Biochemist: Our target is the large ribosomal subunit protein uL6 from a eukaryote, possibly just one domain of it. The binder is a 70-residue helical minibinder. Here are the two chains, target first.
Target sequence: MIKGVTKGFQYKMRAVYAHFPINCVINPEGTQVEIRNFLGEKYIRKVEMAEGVKISTSTKQKDELILEGNDLEAVSQSAASVQQSTTVKKKDIRKFLDGIYVSEKTTVIQED
Starting binder: SGFLRILAYLYRRLVRYLEEAESPEELREIIEEAYDFYRNVRRRGSREEVRRWRRYFRDLVRIFRRRMRQ

Modelled complex:
């Protein structure tokens, strides 16, 4: 029997803020994250994960999100969507540091 | 640590903002944002993270002062 090997991909992201803690609420399925209190705004940003991607909050590291899947492009796109959700549209505000950024990218070999 | 990489990235962004600023008002806004973030790191960061951002912030202040004299 040939032993199965699958590549898993894990991106870790960190919320960064000066004054308004960013609150991330994830649905039970791990397919959507709500980003609340960004820059103190009442508007709630909702980001859908790409097919096959699961998002969760870290239990070991505060303000950390973990995205996992078997398709690098899907995981990478999902992380980009999260990061871009906190991009401010006015170019004068590009100097604000608040946002959610990728901190780590890991390849994990999974055996069946 | 992955957060230390984010701090380095944010530092380089702030340096760029200070070098590209076109007015004293813009320079002040940038340094104030950096200071507000420094306070957050002091409260919640690890010792290494606080030490690293303190060094970064000191460098940002040096750049800010140079730019204000131009």
């Amino acid at each position: 029997m040939i032993k199965g090997v699958t590549k898993g991909f894990q991106y870790k992201m960190r919320a960064v803020y000066a004054h308004f803690p960013i609150n991330c609420v994830i649905n039970p399925e791990g397919t959507q994250v709500e980003i609340r209190n960004f820059l103190g705004e009442k508007y709630i940003r909702k980001v859908e994960m790409a097919e096959g991607v699961k998002i969760s909050t870290s239990t070991k590291q505060k303000d950390e999100l973990i995205l996992e899947g078997n398709d690098l492009e899907a995981v990478s796109q999902s992380a980009a969507s999260v990061q871009q959700s906190t991009t401010v549209k006015k170019k004068d505000i590009r100097k604000f540091l608040d946002g959610i950024y990728v901190s780590e990218k890991t390849t994990v070999i999974q055996e069946d | 640590s992955g957060f230390l990489r984010i701090l380095a990235y944010l530092y380089r962004r702030l340096v760029r903002y200070l070098e590209e600023a076109e007015s004293p008002e813009e320079l002040r806004e940038i340094i104030e944002e950096a200071y507000d973030f420094y306070r957050n790191v002091r409260r919640r960061g690890s010792r290494e993270e606080v030490r690293r951002w303190r060094r970064y912030f000191r460098d940002l202040v040096r750049i800010f002062r140079r730019r204000m004299r131009q």
How does the starting design sit?

Structural biologist: It lays two helices against the target. On helix 1, the binder's Phe3, Ile6, Tyr9 and Leu10 cover the target's Arg14, Leu97, Tyr101 and Ser103, while Arg13 hydrogen-bonds to Tyr101 and to the backbone of Phe96. On helix 2, Phe37 lies on the target's Val16 and Leu97, and Asn40 hydrogen-bonds to the backbone of Tyr17. Bear in mind that the structures and the verdicts on binding are all computed by structure prediction; none of this is measured at the bench.

Biochemist: Trial 1 makes Gly2Leu + Asn40Trp, one change near the start of helix 1 and one on helix 2. Does the pair hurt the binder's binding?

Structural biologist: Yes, the predicted loss is large, so the working design stays as it was. Gly2 only grazes the target's Ser103 and Glu104, but Asn40 hydrogen-bonds to the backbone of Tyr17 and rests on Ala18. With both changes, the model no longer finds a placement it trusts. Trp40's bulk may be too much beside Ala18, though the trial can't separate it from Leu2.

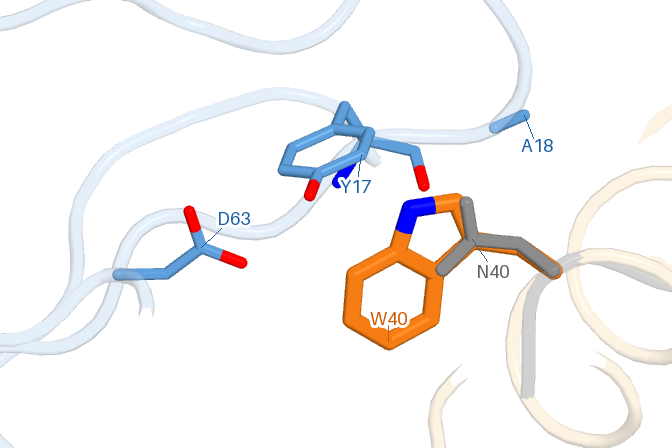
Trial 1: Asn40Trp laid onto the earlier design's pose, old side chain gray, new one orange, and the target's Tyr17, Ala18 and Asp63 blue. These views use one predicted model apiece and draw its polar contacts as dashes; the text counts only contacts that most of the models share.

Biochemist: Trial 2 is a single change on helix 1, Arg13Tyr. I wonder if you could help me understand its effect on how well the binder recognises the target.

Structural biologist: Recognition suffers in the prediction, and Arg13 stays. Arg13 hydrogen-bonds to the target's Tyr101 and to the backbone of Phe96. Tyr13 keeps only a ring contact with Phe96. The likely cost is those two polar links, which one aromatic contact doesn't seem to repay.

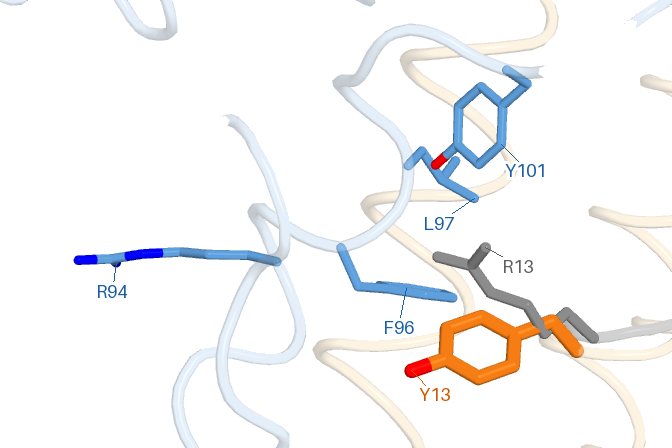
Trial 2: Arg13Tyr beside the target's Arg94, Phe96, Leu97 and Tyr101.

Biochemist: In trial 3, the loop after helix 2 gets Gly45Glu. Does that render the binder less effective at binding the target?

Structural biologist: No, it is predicted to be more effective, and Glu45 joins the working design. Gly45 has no lasting contact with the target, whereas Glu45 forms a salt bridge with the target's Arg14. Opposite charges meeting there probably account for the gain. Nearby, the binder's Arg44 moves away from the target's Lys62 and rests on Tyr17.

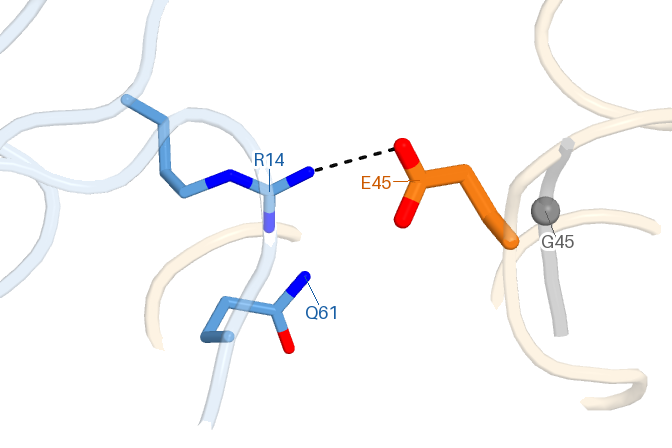
Trial 3: Gly45Glu with the target's Arg14 and Gln61.

Biochemist: Trial 4 combines Leu14Ala on helix 1 with Glu32Gln on helix 2. Does this variant hold on to the target more tightly?

Structural biologist: Seemingly yes, by prediction, and both changes are carried forward. Leu14 sits on the target's Leu97; the smaller Ala14 sits on Phe96 instead, and the binder's Arg13 now touches Phe96 too. Position 32 has no steady contact before or after. A closer fit around Phe96 may be what helps, but Gln32's share remains unknown.

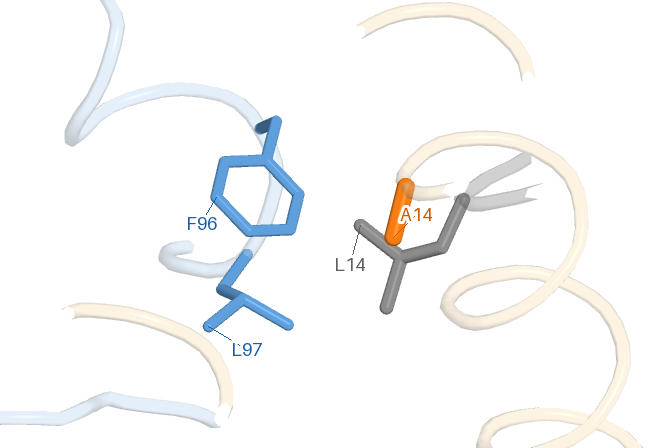
Trial 4: Leu14Ala with the target's Phe96 and Leu97.

Biochemist: Trial 5 is Glu29Leu alone, on helix 2. Does it hurt binding?

Structural biologist: No, predicted binding is essentially unchanged, and the working design keeps Glu29. Either side chain lies against the target's Ile93. Leucine is the more natural partner for isoleucine, but swapping one contact for another of the same kind seems to gain little here.

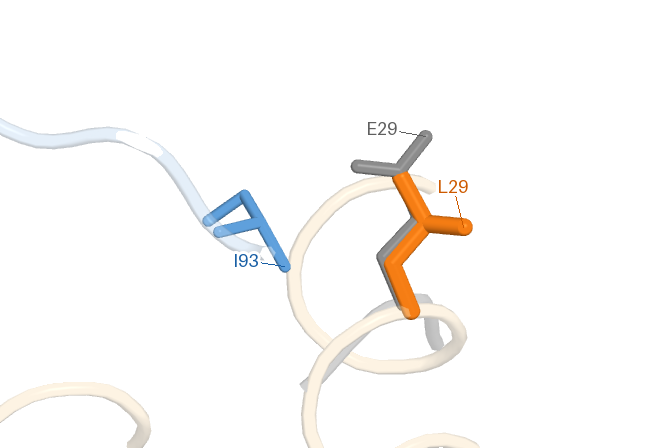
Trial 5: Glu29Leu beside the target's Ile93.

Biochemist: Next, trial 6 brings Ala14Asp on helix 1 and Asp36Leu on helix 2. What do they do to recognition of the target?

Structural biologist: Recognition suffers badly in the model, so neither change is kept. Ala14 rests on the target's Phe96, but Asp14 only grazes Leu97. Asp36 hydrogen-bonds to the target's His19, and Leu36 finds no steady partner. The whole pose shifts, and Arg13 loses both Phe96 and Tyr101. A charge facing nonpolar residues is a plausible cause, but the two changes can't be told apart.

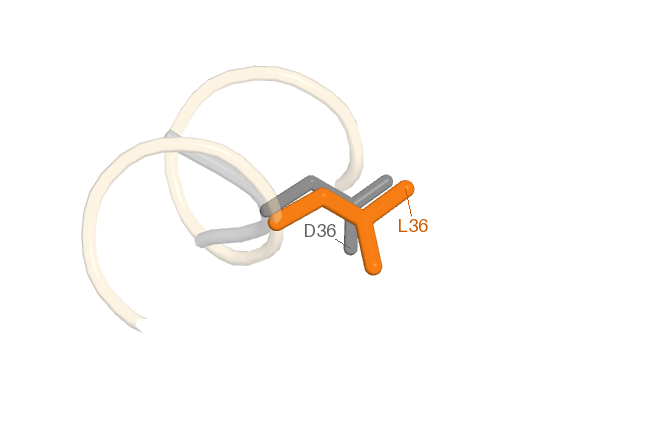
Trial 6: Asp36Leu, with the old binder laid onto the new pose; no target residue is close enough to be drawn.

Biochemist: Trial 7 trims an aromatic side chain on helix 2: Phe37Ala. Is the binder less effective for it?

Structural biologist: Yes, less effective by prediction, and Phe37 stays. Its ring covers the target's Val16 and Leu97. Ala37 just brushes Tyr17, Ala18 and Leu97. The binder's Phe3 and Leu10 both reach Val16 in this variant, yet that apparently doesn't make up for the nonpolar surface lost with the ring.

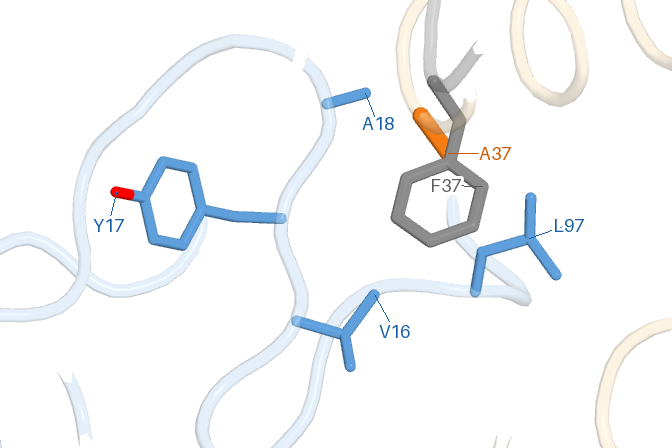
Trial 7: Phe37Ala with the target's Val16, Tyr17, Ala18 and Leu97.

Biochemist: Trial 8 has three changes: Phe3Tyr + Leu10Phe on helix 1 and Asn40Met on helix 2. Does the binder grip more tightly?

Structural biologist: Seemingly not; its predicted grip loosens a great deal, and the working design stands. Tyr3 still lies on the target's Arg14. Phe10 keeps Leu97 and Tyr101 and adds Val16. Met40 touches Tyr17 and Ala18 but gives up the hydrogen bond to Tyr17's backbone. That single loss looks too small for so large a drop, so the contacts don't really explain this one.

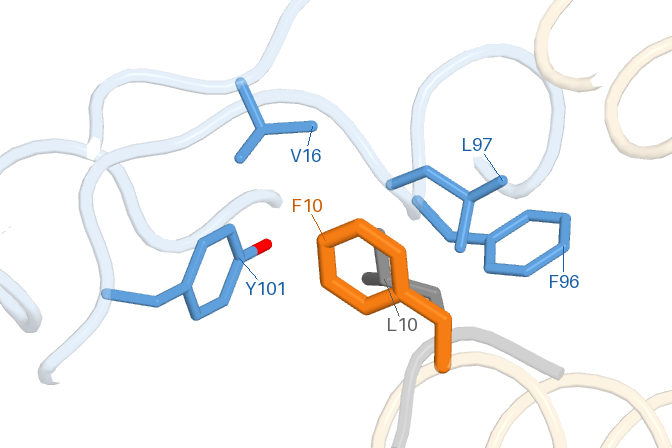
Trial 8: Leu10Phe among the target's Val16, Phe96, Leu97 and Tyr101.

Biochemist: Trial 9 is another triple: Arg13Val on helix 1, with Glu29Phe and Arg44Gln on helix 2. Does it hurt binding?

Structural biologist: No, predicted binding stays about level, so the working design doesn't change. Val13 keeps Phe96 but loses the hydrogen bonds to Tyr101 and to Phe96's backbone. Phe29 touches Ile93 and adds Arg94. Arg44 has a hydrogen bond to Tyr17 and a salt bridge with Asp63, but it also sits near the like-charged Lys62; Gln44 merely brushes all three. Perhaps losses and gains cancel, though the trial can't show which change does what.

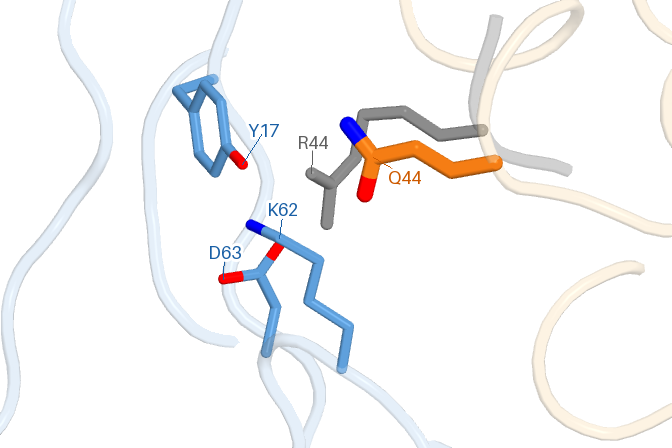
Trial 9: Arg44Gln with the target's Tyr17, Lys62 and Asp63.

Biochemist: Trial 10 pairs Tyr17Thr on helix 1 with Glu29Leu + Glu33Gly on helix 2. How does recognition of the target fare?

Structural biologist: It improves in the prediction, and all three changes enter the working design. Thr17 touches the target's Ile93 as well as Phe96, and Leu29 touches Ile93 and Arg94. Glu33 gives up several contacts, including a hydrogen bond to His19, but it also sits near the target's Asp98, and Gly33 removes that like charge. Elsewhere, the binder's Glu22 and Glu26 now form salt bridges with Lys90. Easing the repulsion may contribute. Glu29Leu alone made little difference in trial 5, but the trial doesn't divide the credit.

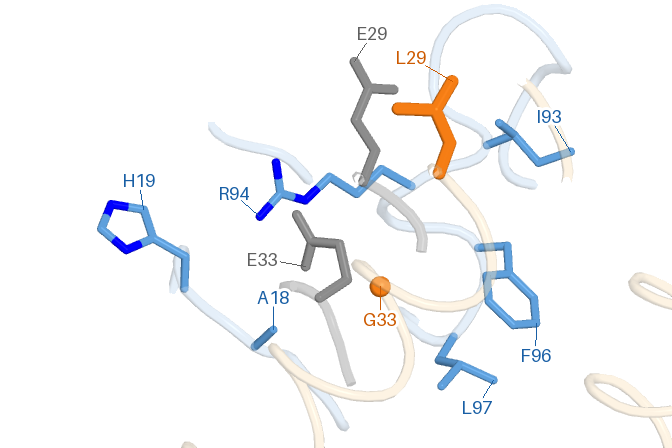
Trial 10: Glu33Gly and Glu29Leu with the target's Ala18, His19, Ile93, Arg94, Phe96 and Leu97.

Biochemist: In trial 11, helix 2 takes Glu26Asp + Gln32Asn + Arg44His. Is the binder less effective at binding the target?

Structural biologist: Yes, far less effective by prediction, and all three are dropped. Asp26 touches Ile93 but loses the salt bridge with Lys90. Asn32 no longer reaches Arg94, and His44 only grazes Lys62, without Arg44's hydrogen bond to Tyr17. The binder's Glu22 and Asp36 lose salt bridges as well, to Lys90 and Arg94. Shorter side chains at 26 and 32 may fall short of their charged or polar partners, but blame can't be assigned to any one change.

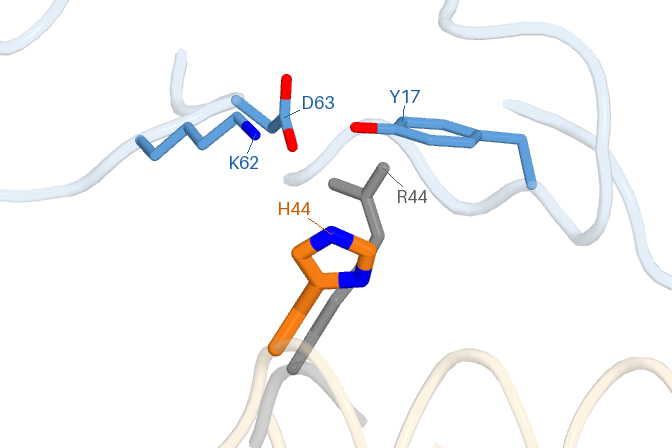
Trial 11: Arg44His with the target's Tyr17, Lys62 and Asp63.

Biochemist: Trial 12 puts smaller side chains on helix 2, Leu29Ala and Asn40Ser. Does this variant hold on more tightly?

Structural biologist: Seemingly not; its predicted grip stays similar, and Leu29 and Asn40 remain. Ala29 keeps Arg94 but loses Ile93. Ser40 still touches Ala18 and still hydrogen-bonds to the target's backbone, now at Tyr17 rather than Ala18. Serine is small and polar like asparagine, which may be why so little changes.

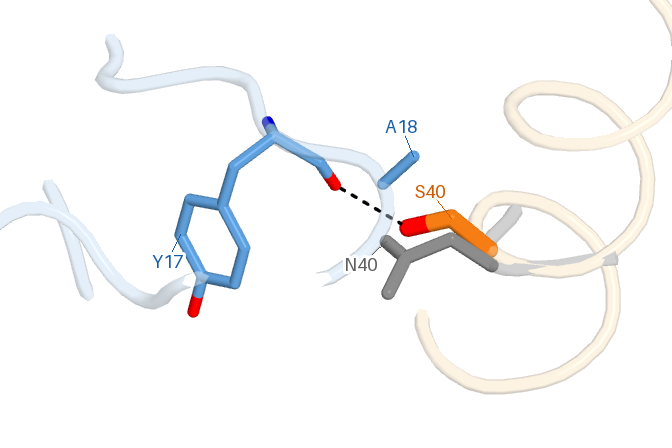
Trial 12: Asn40Ser with the target's Tyr17 and Ala18.

Biochemist: Trial 13 combines Leu10Glu on helix 1 with Ile30Val on helix 2. Does that hurt binding?

Structural biologist: Yes, and heavily in the prediction; the working design is kept. Leu10 lies on the target's Leu97 and Tyr101, and Ile30 on Ile93 and Phe96. With both replaced, no trustworthy placement emerges. Valine is a mild swap for isoleucine, so the charge of Glu10 in a nonpolar spot is the likelier culprit, though that isn't isolated.

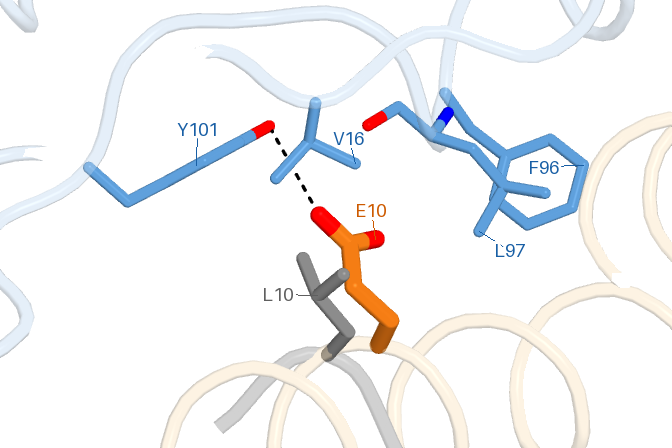
Trial 13: Leu10Glu with the target's Val16, Phe96, Leu97 and Tyr101.

Biochemist: Trial 14 makes Thr17Tyr on helix 1, plus Ile30Leu and Asn40Ala on helix 2. What happens to recognition?

Structural biologist: It improves, again by prediction, and all three changes are carried forward, so position 17 is tyrosine once more. Tyr17 and Leu30 both touch the target's Ile93 and Phe96, just as Thr17 and Ile30 do. Ala40 stays on Ala18 without the hydrogen bond to its backbone, and Glu22 loses its salt bridge with Lys90. Tyrosine's larger aromatic surface may help, but the listed contacts don't show a clear source for the gain.

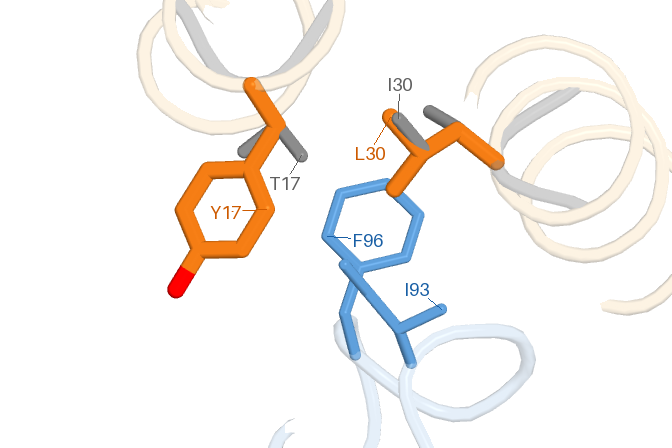
Trial 14: Ile30Leu and Thr17Tyr with the target's Ile93 and Phe96.

Biochemist: Trial 15 looks conservative: Leu10Ile on helix 1 and Phe37Tyr on helix 2. Is the binder less effective with them?

Structural biologist: Yes, much less effective in the model, so Leu10 and Phe37 stay. Ile10 keeps Tyr101 but loses Leu97. Tyr37 still covers Val16 and Leu97. Its added hydroxyl may sit poorly against those nonpolar side chains, but either change could be responsible.

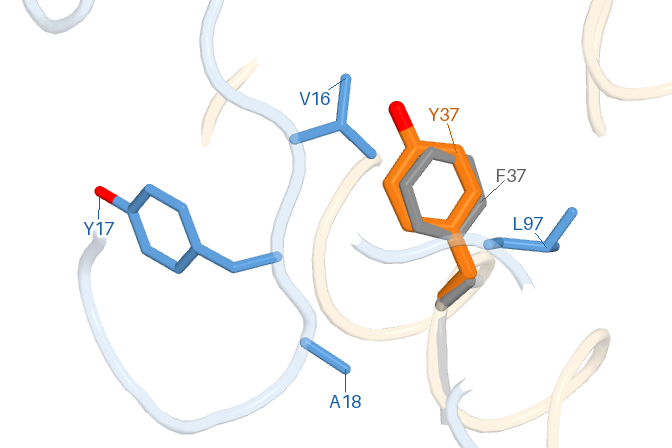
Trial 15: Phe37Tyr with the target's Val16, Tyr17, Ala18 and Leu97.

Biochemist: Trial 16 has two changes on helix 1, Ile6Trp and Arg13Asn. Does the binder hold the target more tightly?

Structural biologist: Seemingly not; the predicted grip loosens severely, and neither change is kept. Ile6 nestles among the target's Arg14, Tyr101, Val102 and Ser103, while Arg13 touches Phe96 and hydrogen-bonds to Tyr101. With both replaced, the model can't place the binder with confidence. Tryptophan may be too large for Ile6's spot, but the loss of Arg13 is mixed in.

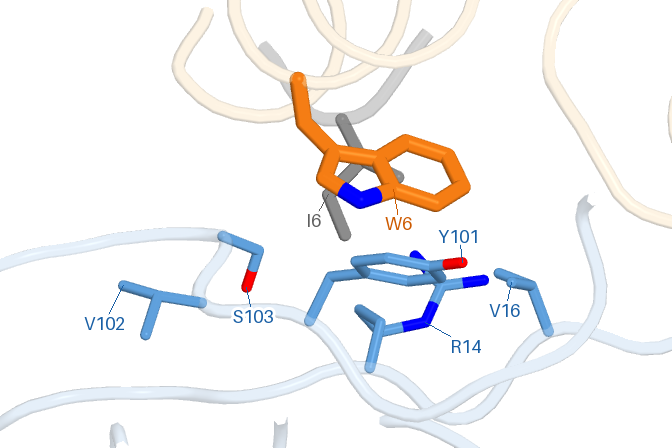
Trial 16: Ile6Trp with the target's Arg14, Val16, Tyr101, Val102 and Ser103.

Biochemist: So which design is the overall best?

Structural biologist: The working design from trial 14, which is predicted to bind far better than the start.
Final binder: SGFLRILAYLYRRAVRYLEEAESPEELRLLIQGAYDFYRAVRRRESREEVRRWRRYFRDLVRIFRRRMRQ
It differs from the start by Leu14Ala, Glu29Leu, Ile30Leu, Glu32Gln, Glu33Gly, Asn40Ala and Gly45Glu.

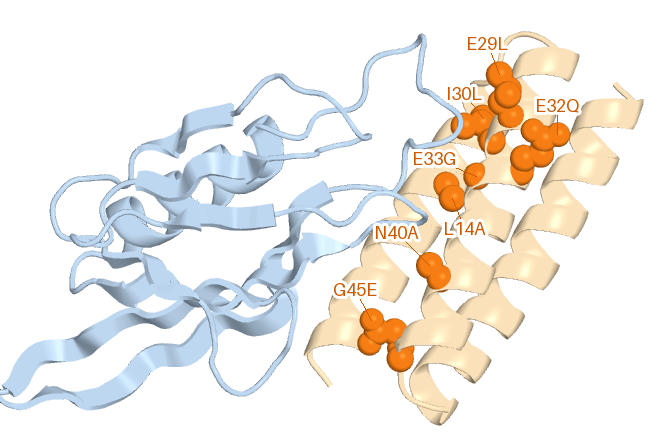
The whole final complex, target pale blue and binder pale orange, with the side chains that differ from the start as orange spheres.

Biochemist: What does this target want from a binder?

Structural biologist: The predictions favor a nonpolar core with charges placed around it. On helix 1, Ile6 and Leu10 cover the target's Tyr101, with Leu10 also on Leu97. Every replacement tried at either position comes with a large loss, though always alongside other changes. On helix 2, Phe37 suits Val16 and Leu97: alanine alone costs binding, and tyrosine appears only in a losing pair.

Near Phe96, position 14 seems to favor a small, uncharged side chain, and position 30 a nonpolar one. Arg13 is worth keeping, since tyrosine alone does worse there, although valine is tolerated within a triple. Position 29 is forgiving. Position 40, beside Ala18, accepts serine or alanine, while the variants with tryptophan or methionine there fare badly.

For charge, the clearest lesson is Glu45, a lone change that meets the target's Arg14. Asp36 pairs with Arg94 in the final model, and losing it coincides with a large drop. What to avoid, then, is a charge against the nonpolar patch, bulk beside Ala18, and probably an acid near the target's Asp98.